Side-chain recognition between a minibinder and a bacterial VOC family protein

The target was a protein of the vicinal oxygen chelate (VOC) family from Pseudomonadota. Its binding site combined a largely nonpolar stretch of strands and loops with the edges of neighbouring helices. The binder was a 63-residue miniprotein with two helices joined by a loop. All structures and binding outcomes described here were predicted by computation, and none came from an assay.

Target sequence: MSAIFHLSFPVRDLEEAVRFYTTVLGGVAGRREDLWADVALFGAQLTLQYVPGDVLDPMPRSRHFGATVPWHDWEKLVESLADFVEPPRIDHRGTELEQAKAIVKDPSGNLIELKAYRDTRAVLGELAQ

Starting binder sequence: MLTERERRERERRRETVEFAIDFTRAMLEVLKNSPNRTPGQEVQISISESMLAQLEEYLKELQ

Modelled complex:
């Protein structure tokens, strides 16, 4: 893990977005300027850009970001969240492909996908070899 | 015995891992010092502690 992933996206209200990504999702605020702010979340550096004119709401479902997290963390996080575009669900229950998924919307319409796998090796495909 | 090229590569790798450790430790310090943590903050602590442990183990291998 030699790099810190970075992602930048538009928000319609900077203070509102910072509260969501820090207090709700558990990120840590970094640099702050009048028109943008950094938040460290899931080991990545997010930059929230105050550009309300670039906001898409509804966002196309194919445009999302997120994280695969341990199963018990997924359960805890989704239980505390609201405003789901895709409600928490479990697919392939009872098999080695069992996985948990949810997509939540931030206050600006950005989509965050939260995933967990019962066995991460089973979903690596060729990465497992 | 490492070659000079191999030594430089380990040094560069070590510096990159130390950067990631510093980033993760900074997050953890803020989160752990927060009173009345939210479920999201508890999740970030859990994930970040696991990441830090893995990074620290890898750092030992880079001498």
């Amino acid at each position: 893990m030699s790099a810190i992933f970075h992602l930048s996206f538009p928000v319609r209200d900077l203070e509102e977005a910072v509260r969501f990504y820090t207090t709700v999702l558990g990120g840590v605020a970094g640099r702050r300027e009048d028109l943008w702010a950094d938040v460290a979340l899931f080991g990545a550096q997010l930059t929230l850009q105050y550009v309300p004119g670039d906001v898409l709401d509804p966002m196309p479902r194919s445009r999302h970001f997120g994280a695969t997290v341990p199963w018990h963390d997924w359960e805890k996080l989704v239980e505390s969240l609201a405003d789901f575009v895709e409600p928490p669900r479990i697919d392939h229950r009872g098999t080695e492909l069992e996985q948990a998924k949810a997509i939540v919307k931030d206050p600006s319409g950005n989509l965050i996908e939260l995933k967990a796998y019962r066995d991460t090796r089973a979903v690596l495909g060729e990465l497992a070899q | 015995m490492l070659t000079e090229r191999e030594r430089r590569e380990r040094e560069r790798r070590r510096e990159t891992v130390e950067f990631a450790i510093d980033f993760t430790r900074a997050m953890l310090e803020v989160l752990k010092n927060s009173p009345n943590r939210t479920p999201g903050q508890e999740v970030q602590i859990s994930i970040s502690e696991s990441m830090l442990a893995q990074l620290e183990e890898y750092l030992k291998e880079l001498q």

In the starting model, the binder's first helix laid F19 and F23 against target I4, with F23 also reaching target A40 and G43, while binder V30 and L31 rested on target V28. The second helix ran past target F42 to the helix bearing D73, K76 and L77. Every change was made in the binder, and each variant was compared with the baseline, the best design up to that point.

The first variant carried R12→Q, which seemed not to matter for predicted binding. Neither side chain held a steady contact with the target from this early part of the first helix, so removing the charge left the baseline in place.

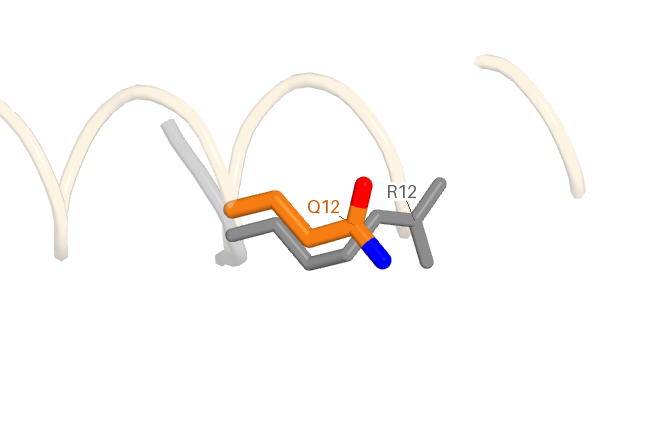
R12→Q, with no target residue near enough to draw; close-ups show the old side chain in gray, the new in orange and target residues in blue. These views use one predicted model apiece and draw its polar contacts as dashes; the text goes by what most predictions agree on, which may be fewer bonds.

The next variant combined R12→Q, E15→K, T24→V and V43→I. The prediction placed it above the baseline, and all four changes were carried forward. Only position 43 touched the target. Valine had lain against target D73, K76 and L77, and isoleucine kept the latter two. Binder I47 picked up D73 and M27 reached target L41, while binder P39 left target S80 and Q44 left L41. A slightly larger branched side chain may have better suited the leucine and the lysine's hydrocarbon stem, although its share of the gain was not isolated.

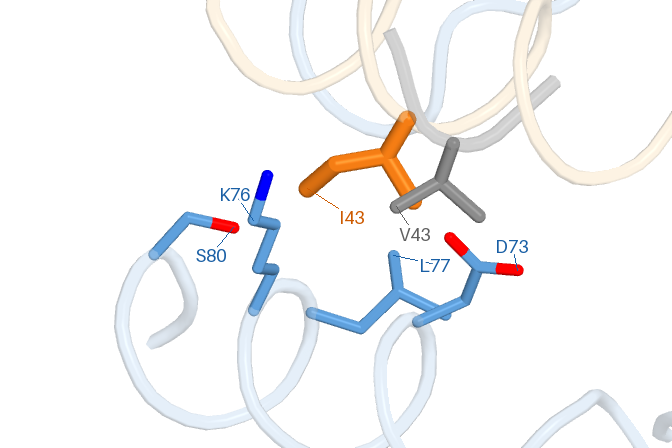
V43→I beside target D73, K76, L77 and S80.

Carrying F19→L, A20→Y, L31→A and I47→L, the binder was expected to attach far less firmly. No reliable bound structure emerged. In the baseline, F19 had covered target I4, A20 had grazed it, L31 had rested on target V28, and I47 had met target F42, V69 and D73. Shrinking or reshaping several nonpolar contacts while adding a bulky ring could have spoiled the fit, but no single change could be blamed.

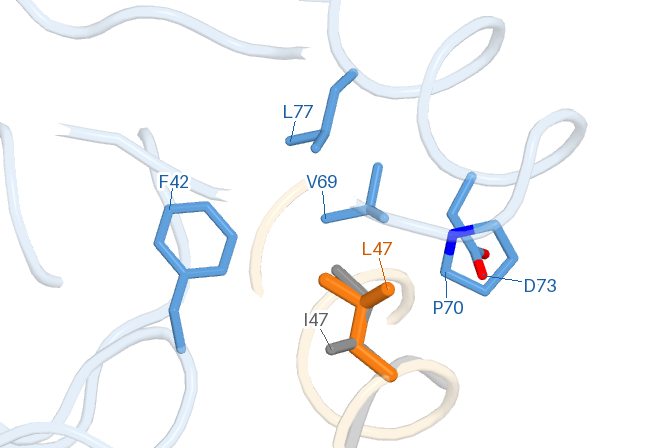
I47→L among target F42, V69, P70, D73 and L77.

Applied together, E9→A, Q41→R, I43→V and Q44→M were predicted to be strongly detrimental, and the complex could not be modelled with confidence. Binder E9 had been clear of the target. Q41 and Q44 had both leaned on target G26, with Q44 also touching F42 and hydrogen bonding to its backbone. Methionine could not retain that bond, arginine added length and charge, and valine trimmed the contact at position 43. Their separate effects remained unknown.

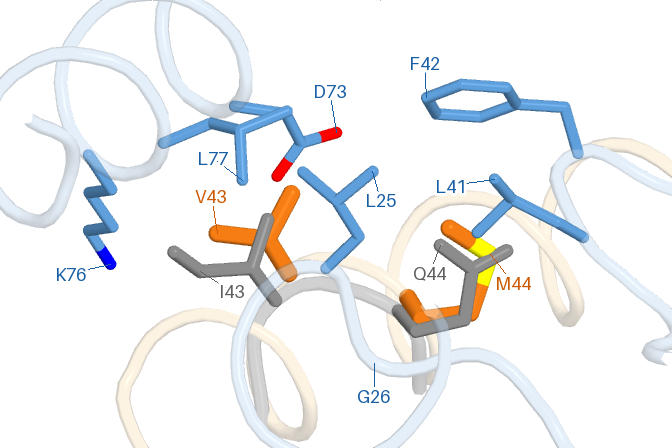
Q44→M and I43→V near target G26, L41, F42, K76 and L77.

With S46→Y alone, the binder was greatly impaired in predicted binding. The serine, on the second helix, had hydrogen bonded to target D73, whereas the variant found no convincing placement. Tyrosine also has a hydroxyl, but at the far end of a rigid ring, which probably overshot the carboxylate and crowded the target helix.

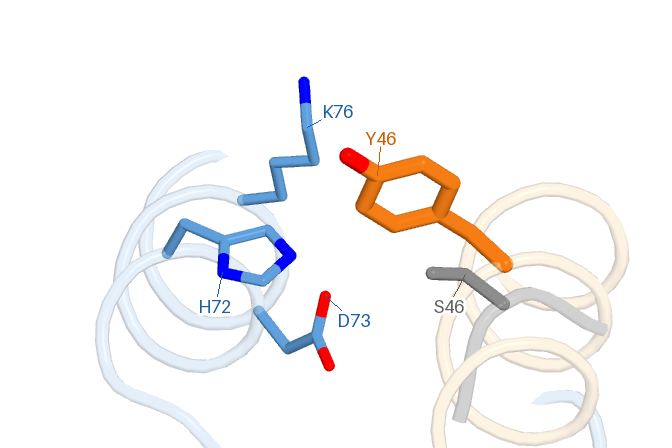
S46→Y beside target H72, D73 and K76.

The change S34→L appeared to make no difference to modelled binding and was not kept. Neither residue engaged the target steadily from the binder's connecting loop, so the added nonpolar surface had no partner.

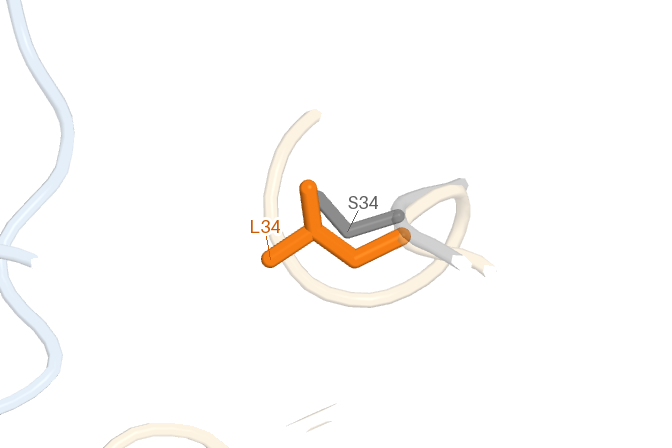
S34→L, with no target residue close enough to draw.

A variant with F23→Y, M27→H, G40→A and Q44→M was computed to fall far below the baseline. Binder Y23 kept target I4, A40 and G43 but lost A44, and H27 exchanged target L41 for V28. The new methyl at binder position 40 pressed on target L25, which glycine had only brushed. M44 stayed on target G26 and F42 without the backbone hydrogen bond, and binder I47 slipped off F42. Polar groups on a nonpolar patch and extra bulk at a close approach were both plausible costs.

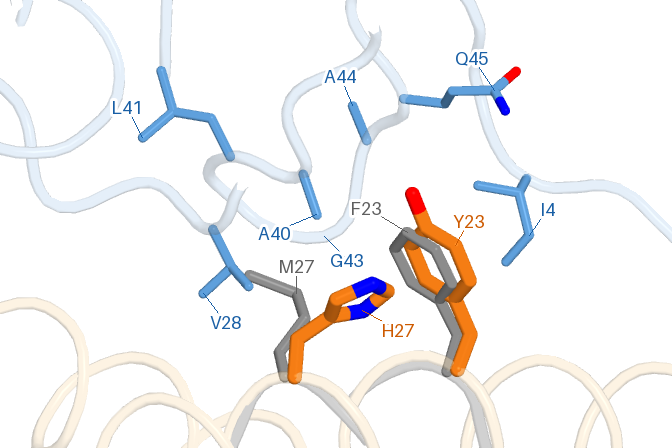
F23→Y and M27→H near target I4, V28, A40, L41, G43 and A44.

Given the single change I43→D, the binder was expected to hold the target much more weakly. Isoleucine had lain on target K76 and L77, and with aspartate no dependable complex was obtained. The lysine might have offered a salt bridge, but the carboxylate also faced a leucine and the acidic target D73. Lost nonpolar contact and charge repulsion probably outweighed any attraction.

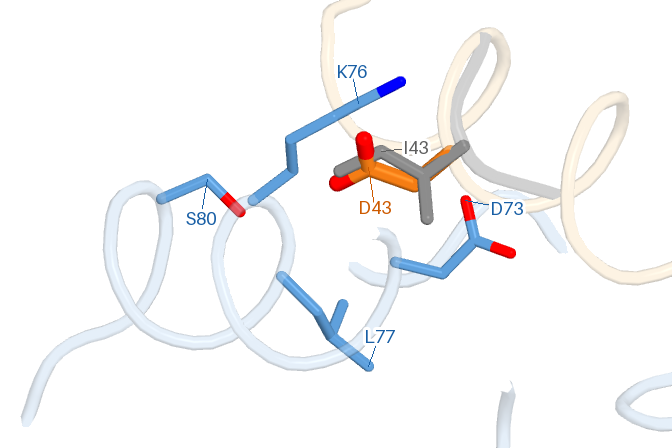
I43→D beside target D73, K76, L77 and S80.

Together, T16→S, A20→S, M27→A and M51→G were predicted to be neutral, and the baseline stood. Binder S16 still touched target S2, and S20, like the alanine before it, only skimmed the target around I4. A27 met target V28 in place of A40 and L41, while G51 gave up the contact with target G43. Binder Q44 gained target L41 but lost its bond to the F42 backbone. Both methionines thus looked dispensable, unless gains and losses had cancelled.

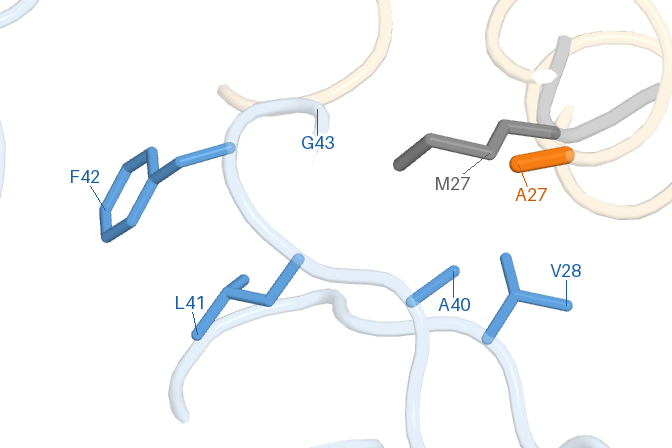
M27→A near target V28, A40, L41, F42 and G43.

With only F23→Y, predicted binding was impaired relative to the baseline. The ring still lay on target I4, A40 and G43, but no longer on A44. Its new hydroxyl found no hydrogen bond to the target, suggesting that this surface of small and nonpolar residues preferred a plain aromatic ring. The loss was milder than in the earlier variant containing Y23, so the accompanying changes had probably added to that decline.

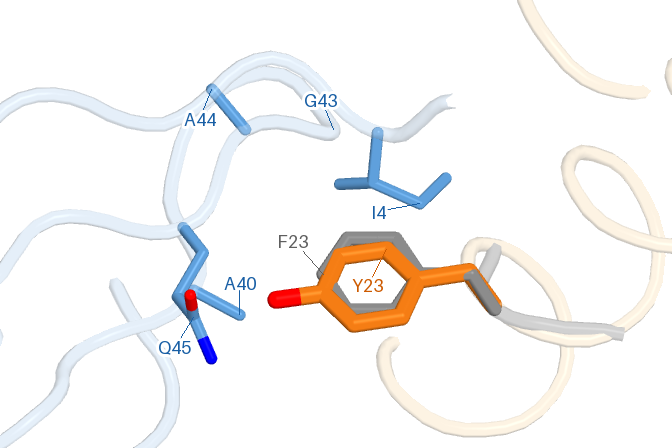
F23→Y among target I4, A40, G43, A44 and Q45.

The change A20→Q seemed to help binding in the prediction, and it entered the baseline. From the first helix, alanine had scarcely reached target I4, whereas glutamine lay against it. The longer side chain probably bridged the gap with its methylene groups while its amide could stay hydrated.

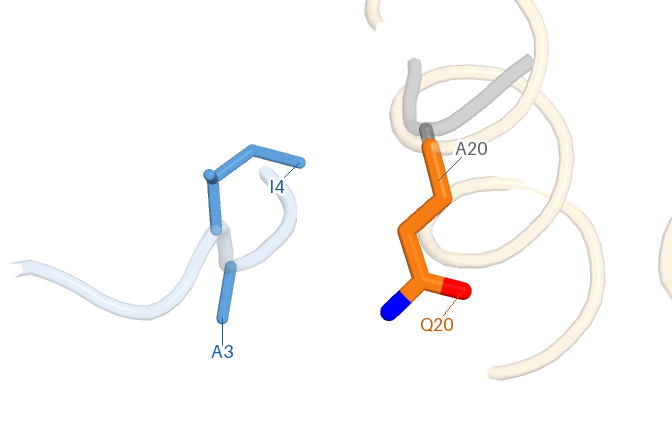
A20→Q beside target A3 and I4.

Calculation put the combination F19→L, Q20→S, G40→D and S46→N far below the new baseline. It yielded no trustworthy bound arrangement. Binder F19 had touched target S2 and I4, Q20 had touched I4, and S46 had hydrogen bonded to target H72 and D73. Besides altering these, the variant set a charge where binder G40 passed close to target V24, L25 and G26. That approach probably had little room for aspartate, though the change was not tested alone.

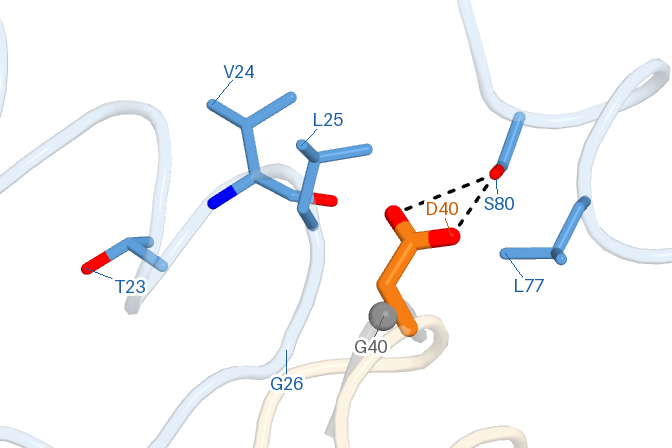
G40→D near target V24, L25, G26 and L77.

Carrying Q20→R, L31→E, S46→W and S50→K, the binder was predicted to attach far less firmly, and its position on the target became uncertain. Glutamate replaced a nonpolar partner of target V28, and tryptophan replaced the small hydrogen bond donor beside target D73. Long cations also appeared where binder Q20 had met target I4 and S50 had grazed target P70. The tryptophan recalled the result with tyrosine at 46, but any of these might have contributed.

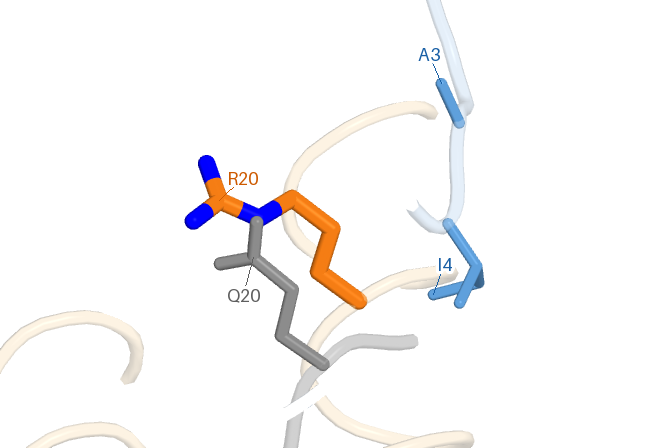
Q20→R beside target A3 and I4.

The set F23→M, G40→Y, Q44→L and S46→V was computed to be highly detrimental. No confident complex resulted. The binder had lost its ring on the patch around target I4 and A40, and acquired one at the close approach to target L25. Leucine and valine could not reproduce the hydrogen bonds from binder Q44 to the target L25 and F42 backbone, or from S46 to target H72 and D73. Crowding and lost bonds could not be told apart.

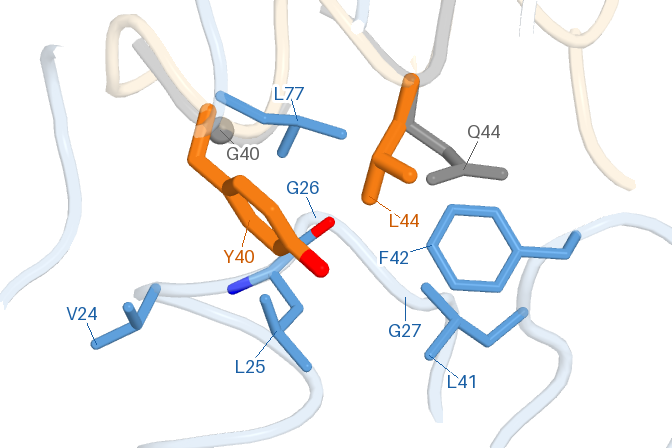
G40→Y and Q44→L near target L25, G26, L41 and F42, with the variant overlaid on the baseline's pose.

With V30→T, I43→V, S46→H and M51→L, the binder was severely impaired in modelled binding. Yet T30 still touched target V28, and V43 kept target D73, K76 and L77. Binder H46 lay on D73 and bonded to it, but no longer to target H72, while L51 left target F42 and only brushed G43. Elsewhere, binder M27 lost target L41 and Q44 its bond to L25, as P39 and I47 gained target S80 and P70. These modest shifts did not explain so large a fall, though a bond to D73 was evidently not enough.

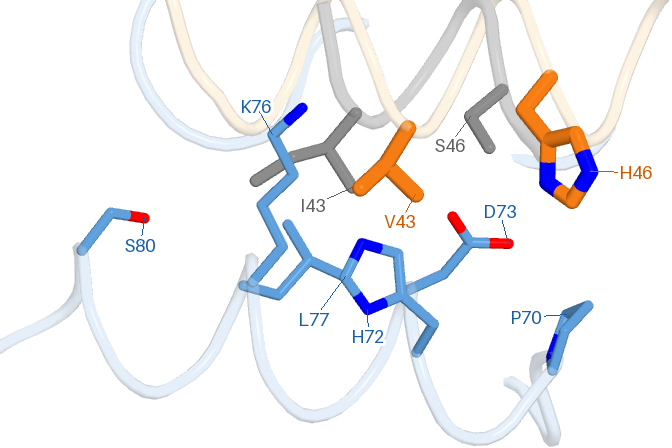
I43→V and S46→H beside target H72, D73, K76 and L77.

The changes E9→A, F19→A, M27→A and Q44→M together appeared to help predicted binding, and all were adopted. Position 9 stayed clear of the target, A19 only grazed target I4, and A27 traded target A40 and L41 for V28. M44 gave up glutamine's backbone bonds but spread over target G26, L41 and F42, a surface suited to a flexible nonpolar chain. Binder Q20 moved from I4 to hydrogen bond with the target G43 backbone, and F23 extended to target Q45, while T16 and Q41 lost their contacts. The smaller side chains may have let the first helix settle differently. Q44→M had also appeared in two much weaker predictions, so the credit belonged to the combination.

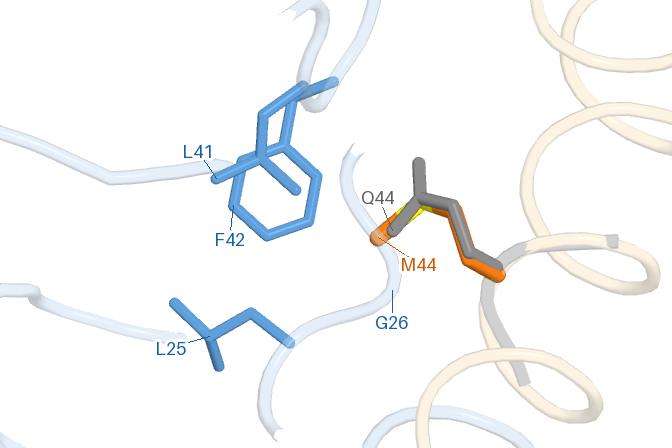
Q44→M beside target L25, G26, L41 and F42.

A variant bearing Q12→H, L31→E, I43→W and S46→P ranked far below that baseline in the prediction. It had no credible binding geometry. Binder Q12 had barely reached target M1 and S2, but the other positions had been engaged. Glutamate brought charge toward target V28, tryptophan was probably too large against target K76 and L77, and proline removed the hydroxyl bonded to target D73 and may have bent the second helix. None was isolated.

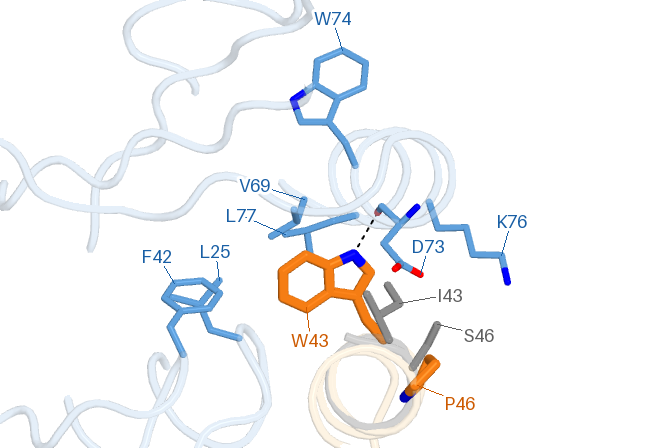
I43→W and S46→P near target F42, D73, K76 and L77.

Carrying T38→S, the binder was expected to attach with about equal firmness, and threonine was retained. Both loop residues touched target T23 and hydrogen bonded to its backbone, so the threonine methyl apparently added little.

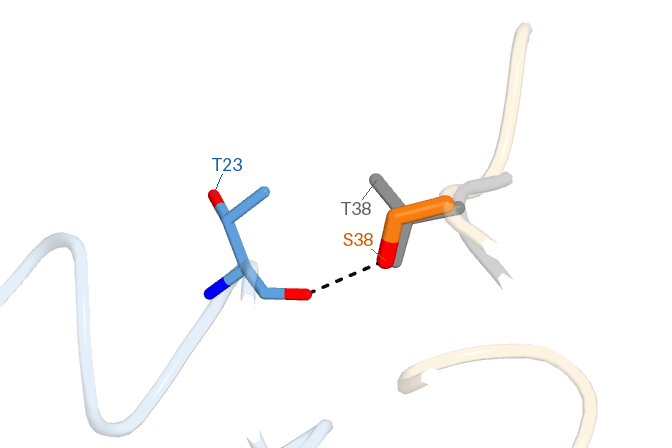
T38→S beside target T23.

The change Q63→S was predicted to be neutral and was not adopted. At the binder's C terminus, neither side chain had a lasting contact with the target.

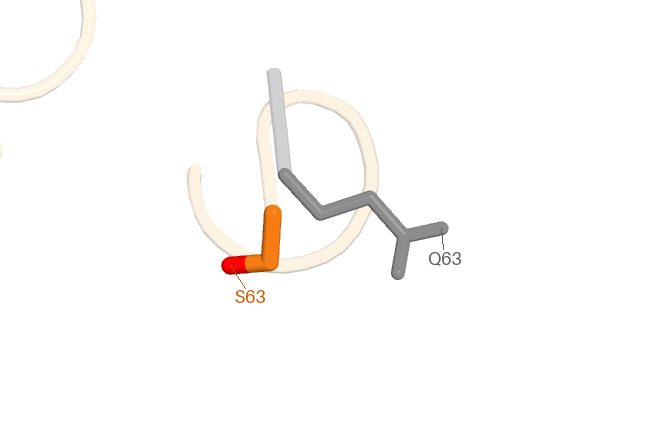
Q63→S, with no target residue within drawing range.

The best design overall carried E9→A, R12→Q, E15→K, F19→A, A20→Q, T24→V, M27→A, V43→I and Q44→M. Its predicted binding was far better than that of the start, and its interface was modelled with confidence.

Final binder sequence: MLTERERRAREQRRKTVEAQIDFVRAALEVLKNSPNRTPGQEIMISISESMLAQLEEYLKELQ

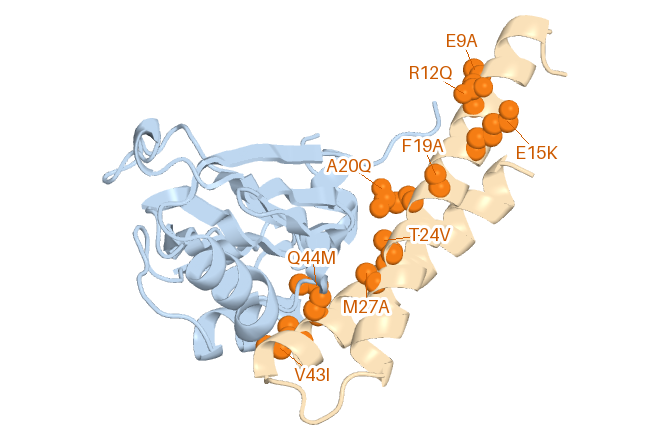
The final complex, with the target in pale blue, the binder in pale orange and side chains differing from the start as orange spheres.

For this target, the predictions favored nonpolar contacts from both binder helices, flanked by hydrogen bonds. The first helix did best with phenylalanine at 23 over target I4, A40, G43 and A44, and glutamine at 20, long enough to reach I4 or the G43 backbone. Aliphatic residues at binder 27, 30 and 31 covered target V28, and large side chains were not required at 19 or 27. In the loop, threonine or serine at 38 served the target T23 backbone.

On the second helix, the predictions favored a medium-sized branched hydrophobe at 43 against target K76 and L77, and a small serine at 46 bonded to target D73. The best combination also had isoleucine at 47 on target V69, and methionines at 44 and 51 on target F42. The clearest things to avoid were an acid at binder 43, a bulky ring at 46 and a hydroxyl on the ring at 23. Replacing binder G40 or L31 also looked unfavorable, although only in variants with other changes.